# Side-chain preferences of a minibinder for a Bryopsida Bet v I/Major latex protein domain

The target is a Bet v I/Major latex protein domain-containing protein from Bryopsida.

Target sequence: MAGVALFTPWNEAVEKVIDAPVEKSWAIAGDFLGFPSQHIDKIEHVKGEKGLPGCQRKLLYTNQKGGQNFVVEELVSVDAGEHKVTYKLVETDEIVQPGQEAYIQLTAESEGKTRIKWPFRFTSTQFDREMLTQIYQHLFNTWAGELERRARE

Starting minibinder sequence: DEFEEALKEFDDPEELEEFAEEMQEELEENKELFRKLLRIIQRMLDSPNEELREMADQILFELMFMGNDPAMVQEQIEILEKLEEEANQ

In silico complex, binder last:
Amino acid sequence: MAGVALFTPWNEAVEKVIDAPVEKSWAIAGDFLGFPSQHIDKIEHVKGEKGLPGCQRKLLYTNQKGGQNFVVEELVSVDAGEHKVTYKLVETDEIVQPGQEAYIQLTAESEGKTRIKWPFRFTSTQFDREMLTQIYQHLFNTWAGELERRARE
Amino acid sequence: DEFEEALKEFDDPEELEEFAEEMQEELEENKELFRKLLRIIQRMLDSPNEELREMADQILFELMFMGNDPAMVQEQIEILEKLEEEANQ
């Protein structure tokens, strides 16, 4: 492994418009220690200061064989003005895709509607761009649907 | 990366080129295997059977973190095809 990781270009194809105001959506989506994917059983704050770069969250999930696995992600940056949170994968007990970084960015699409983008990039991957887009778009649609529901409550 | 480090172990330019071509072919074969897995998953996500949809969704989530071990991918394909066959009886 080189100490300098070269990422693929950002894949910016994954996005969704939800029926919720941008500020309410950001209040939920911008909380790095809250609102994980529905697949996650538990979030643990394991390192760093909440809301600041270096904050790490450990996400625990049940794998398809009934065992438990984890990933640890680190907050890279937060830009509240642009409603943007960037994070990266730093540890997992899976057999790992190398280096993964992503961000979520929200913009007002129109009154009461938010456009959410979920760009991602890898230092290496076995999937081509179309496959990655399909995987990420499906998972994102589910996550964004729950965000919409919660932001409208 | 691991590929580049393996290439450094070869002193013979012709042997190096042959190794690189074999690794490229293996990478393409692995990509096709993953494409097959994704096609099965997408079909199951469209199934009227809720259990197949939930299984497909879980596997798709795990793919974000799954390594590229072809044997594990092949095993997953076989399991899913068997489950699909049983659900369509």

However plausible they appear, the structures and binding effects described here are computed predictions, not measurements.

## The third helix and its flanking contacts

The first mutant carries the binder swaps L60→M and G67→R, which raise predicted affinity above that of the starting design. On the binder's third helix, L60 lies against target I135 and H138; M60 keeps both and reaches L139, plausibly because its unbranched chain can follow the target helix further. In the following binder loop, R67 loses glycine's backbone hydrogen bond to target I95. Methionine looks the likelier contributor, but neither swap is isolated. Both are carried forward in the reference, the best design so far, from which each new mutant is made.

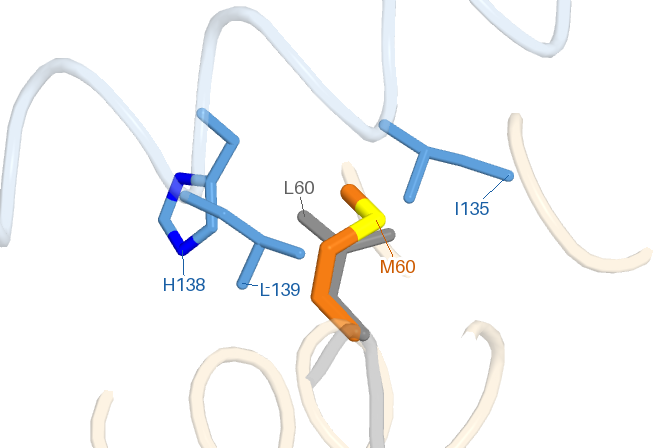
Binder swap L60→M, with the old side chain in gray, the new one in orange, and target I135, H138 and L139 in blue. These views use one predicted model apiece and draw its polar contacts as dashes; the text goes by what most predictions agree on, which may be fewer bonds.

For R35→Q with F61→Y, the predicted binding verdict is unfavorable. On the binder's second helix, neutral Q35 still meets target M131 but cannot keep the salt bridge to target D128, which binder K31 takes over. On the third helix, tyrosine retains phenylalanine's contacts with target H39, I40, Y61 and L139. The cost may lie in the rearranged charges or in burying a hydroxyl.

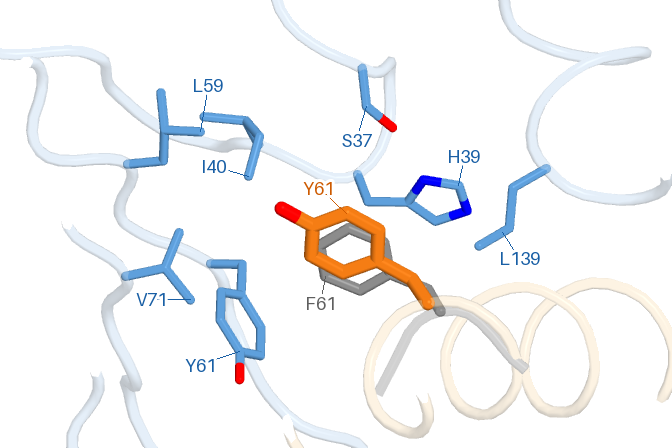
Binder swap F61→Y among target H39, I40, Y61, V71 and L139.

As a result of F61→Y with R67→V, predicted affinity is lost. Here the tyrosine no longer rests against target L139, while the loop valine only brushes target V96 and F127. Two setbacks sharing F61→Y suggest that this site prefers an unsubstituted ring, although each includes another swap.

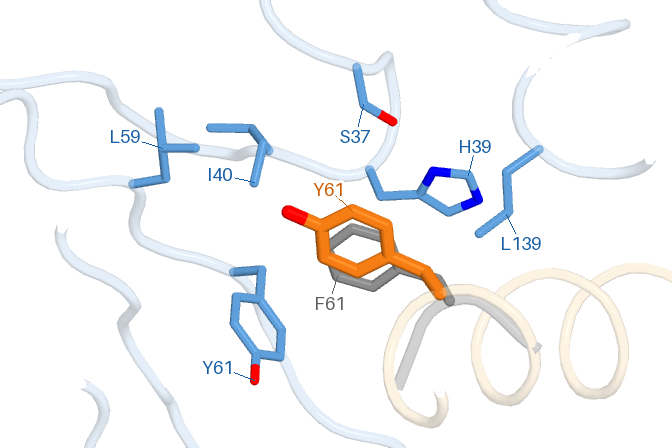
Binder swap F61→Y beside target H39, I40, L59, Y61 and L139.

The modelled outcome of L27→I with R67→H is a complex of about unchanged stability. Either side chain at binder position 27, on the second helix, only grazes target T125. Binder H67 restores the backbone hydrogen bond to target I95, and binder Q42 regains one to target Q134. Extra hydrogen bonds thus bring no evident benefit here, and neither swap is kept.

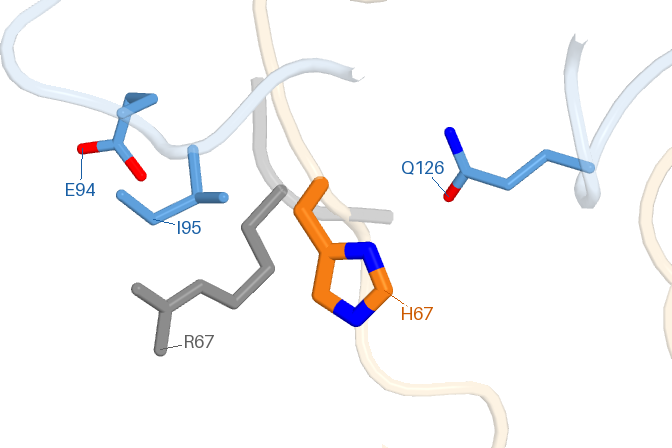
Binder swap R67→H near target E94, I95 and Q126.

## The face against the target helix

Given L38→V and M60→R, the mutant is expected to fall far short of the reference in binding. Binder L38, on the second helix, covers target M131 and I135, and binder M60 continues this largely nonpolar seam. The mutant cannot be placed reliably on the target, so its contacts are unknown. Valine may leave a gap, while arginine would bring charge into a hydrophobic patch.

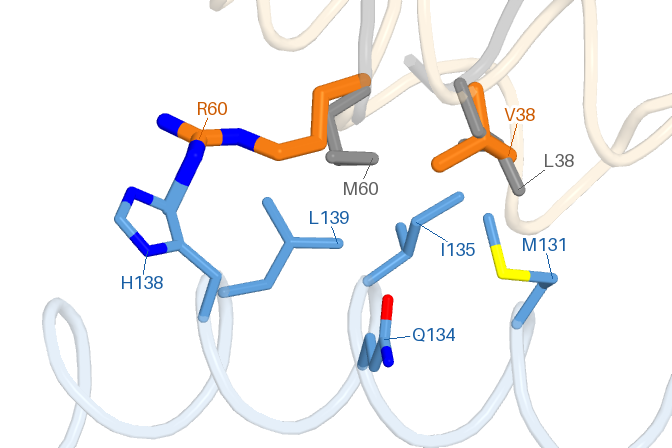
Binder swaps L38→V and M60→R with target M131, Q134, I135, H138 and L139.

The mutant combining M60→F and F61→K probably binds much less strongly. In the reference, these neighbors span the target helix and the target loop bearing H39 and I40. No trustworthy arrangement emerges for the new complex. A rigid ring may fit poorly where methionine could bend, and lysine would replace an aromatic surface with a charge that is costly to bury.

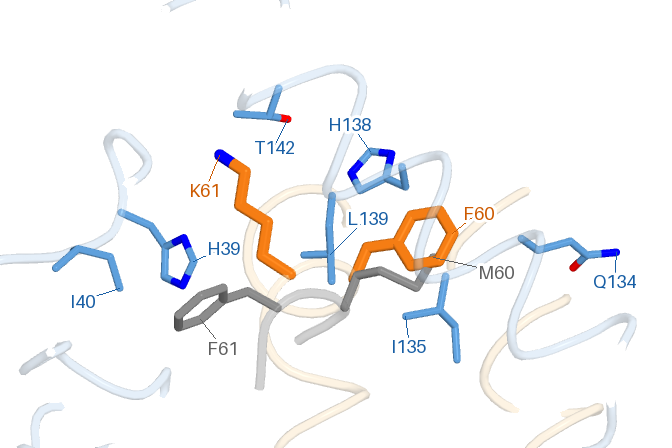
Binder swaps M60→F and F61→K with target H39, I40, I135, H138 and L139.

With the reference as the baseline, L45→K and D57→K sharply lower predicted affinity. Binder L45, on the second helix, leans against target H138, while binder D57, on the third, hydrogen-bonds to target H39 and H138. The mutant's placement is too uncertain to interpret, but a charged lysine side chain cannot accept hydrogen bonds as aspartate does, which may leave both histidines without their partner.

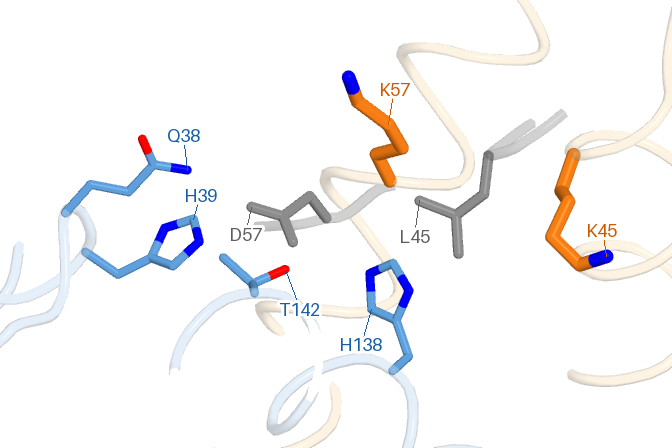
Binder swaps L45→K and D57→K near target Q38, H39, H138 and T142.

For M60→Q with M66→W, the computed binding verdict is strongly unfavorable. Binder Q60 gains a hydrogen bond to target T142 but gives up target I135. In the binder loop, W66 remains as peripheral as the methionine it replaces, and elsewhere binder E62 loses packing and a hydrogen bond with target Q64. The new polar bond apparently fails to repay these losses.

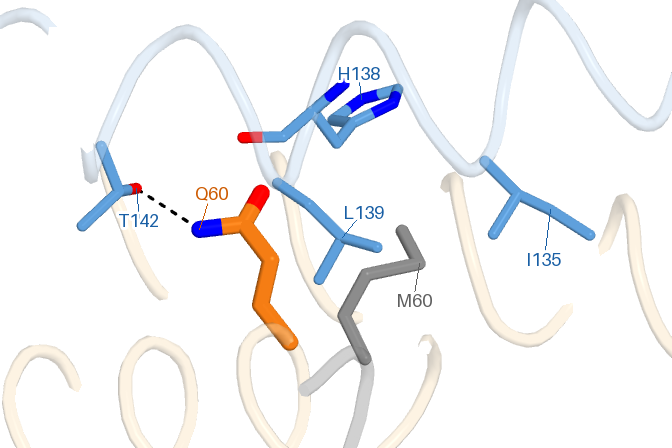
Binder swap M60→Q beside target I135, H138, L139 and T142.

## The aromatic contacts with the target loops

As a result of F34→V and F61→N, predicted affinity declines. On the binder's second helix, F34 sits against target Q126 and F127, whereas valine meets F127 and M131. Binder N61 hydrogen-bonds to target H39 and still touches L139, but no longer reaches target I40 or Y61. Smaller side chains seem unable to replace the coverage of the two rings.

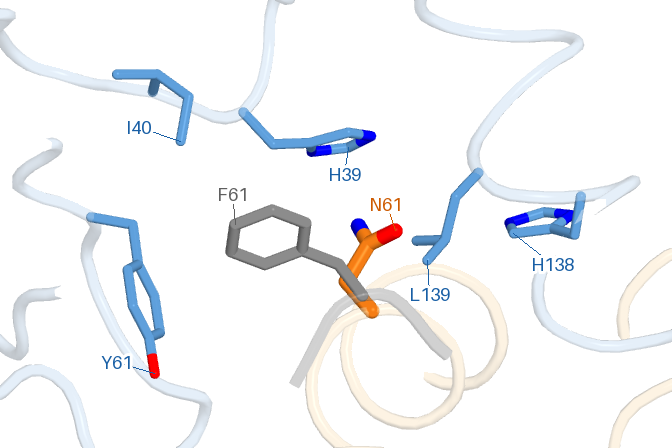
Binder swap F61→N among target H39, I40, Y61, H138 and L139.

The modelled outcome of F34→Q with F61→N is a greatly destabilized complex. Binder N61 behaves as before, while binder Q34 hydrogen-bonds to the backbone of target Q126 and D128. Nearby, binder R35 loses target M131 and binder L38 loses target I135. Because this mutant differs from the previous one only at position 34, the deeper fall points to glutamine, perhaps through disturbed hydrophobic packing.

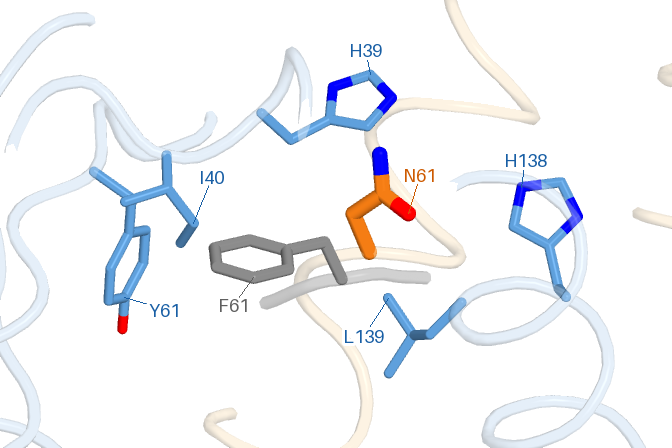
Binder swap F61→N with target H39, I40, Y61, H138 and L139.

## Around the target histidines

Given L27→S and L45→Y, binding is expected to fall well below that of the reference. Binder S27 loses a marginal contact with target T125, and binder Y45 lies against target H138 just as leucine does. The contacts do not explain so large a drop.

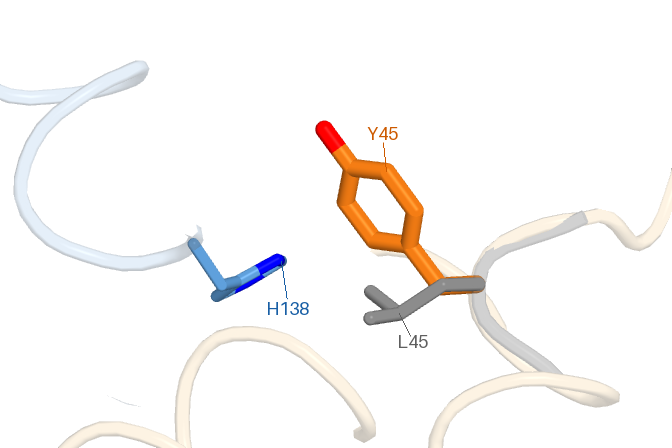
Binder swap L45→Y beside target H138.

The mutant with D57→Y and R67→S probably binds far more weakly. Binder Y57 rests against target H39 and T142 but forfeits aspartate's hydrogen bonds to the histidines, while binder S67 settles against target I95. The salt bridge from binder R35 also disappears, and binder E62 approaches the like-charged target E94. Together with the lysine mutant, this suggests that position 57 suits a compact hydrogen-bond acceptor.

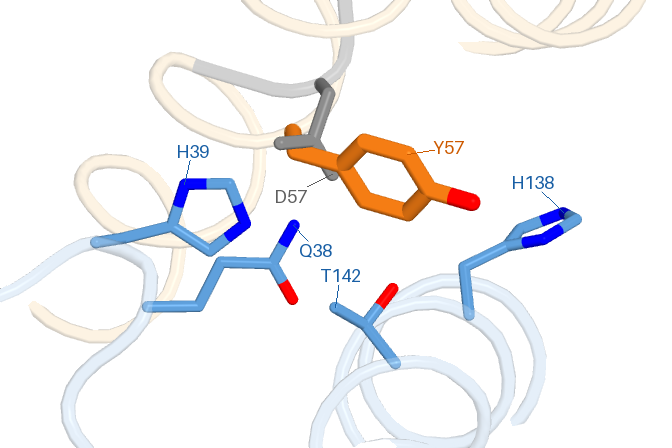
Binder swap D57→Y near target Q38, H39, H138 and T142.

## From the target strands to the target helix

Relative to the reference, R35→K and F65→M lower predicted affinity. Binder K35 keeps the positive charge but not the salt bridge to target D128, perhaps for want of arginine's reach. At the end of the binder's third helix, F65 covers target strand residues V71, L89 and T92; methionine keeps only V71 of these and adds target E94. Either loss could be responsible.

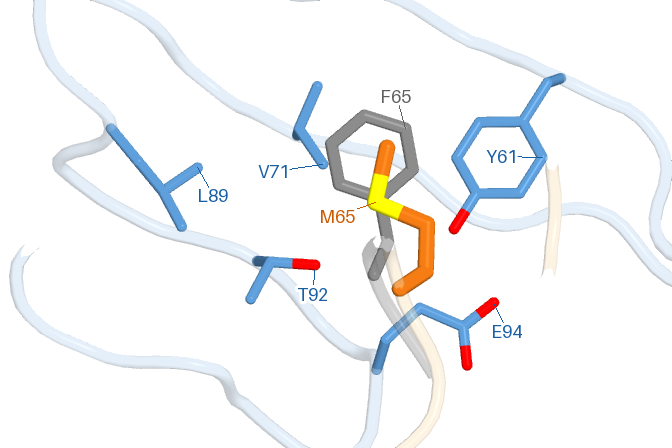
Binder swap F65→M among target Y61, V71, L89, T92 and E94.

For M60→Y with M64→Y, the predicted binding verdict is markedly unfavorable. Binder Y60 trades target L139 for packing and a hydrogen bond with Q134. One helical turn along, binder Y64 retains target Y136 and L139, adds W118, and still hydrogen-bonds to Q100. These contacts offer no clear explanation, although two bulky rings may strain a fit that flexible methionines accommodate.

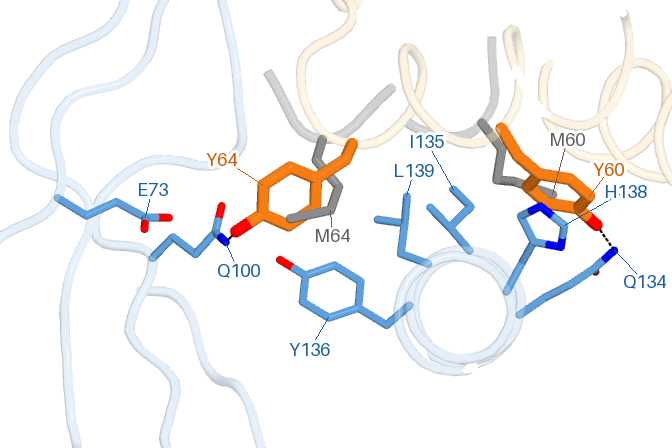
Binder swaps M60→Y and M64→Y with target Q100, Q134, I135, Y136, H138 and L139.

As a result of E2→F and Q42→M, predicted affinity is gained. Binder position 2, on the first helix, has no lasting target contact before or after, and M42, on the second, loses glutamine's faint contact with target Q134. New packing instead appears between binder K31, L38 and M64 and target Q126, Q134 and F122, respectively. The effect may therefore be indirect, and neither swap can be credited alone. Both are kept.

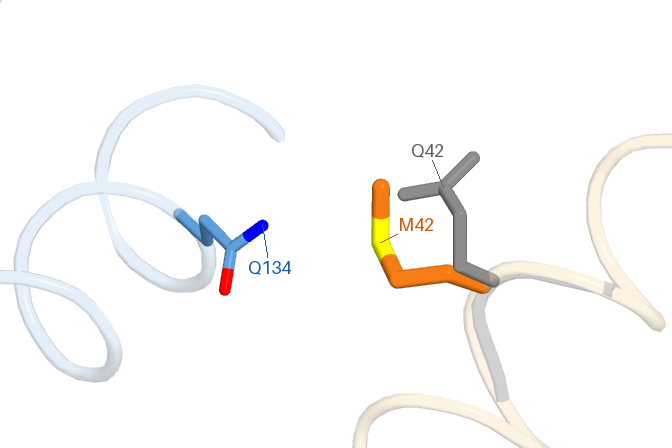
Binder swap Q42→M beside target Q134.

## The interface as a whole

The best design combines E2→F, Q42→M, L60→M and G67→R. It is predicted to bind far better than the starting design, and its interface is modelled with confidence.

Final minibinder sequence: DFFEEALKEFDDPEELEEFAEEMQEELEENKELFRKLLRIIMRMLDSPNEELREMADQIMFELMFMRNDPAMVQEQIEILEKLEEEANQ

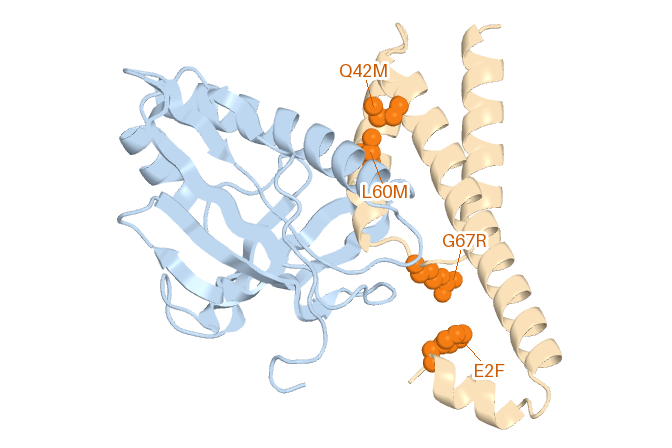
The final complex, with the target in pale blue, the binder in pale orange, and side chains that differ from the start as orange spheres.

The predictions favor a largely hydrophobic face on the binder's third helix, supported by the second, although paired swaps make most positional preferences inferences. Flexible binder M60 suits target I135, H138 and L139, and binder M64 suits target F122, I135 and Y136. Plain aromatic rings are favored at binder F61, facing target H39, I40 and Y61; at binder F65, over the target strands; and at binder F34, beside target Q126 and F127. Binder L38 and L45 supply aliphatic cover along the target helix.

Around this face, the predictions favor binder D57 as a small acceptor for the target histidines and binder R35 as the partner of target D128. Binder position 67 appears more permissive, accepting arginine or histidine. They disfavor charge at binder positions 60 and 61, polar or aromatic replacements for M60, smaller or more polar replacements for F34 and F61, and hydrogen bonds gained at the expense of hydrophobic fit.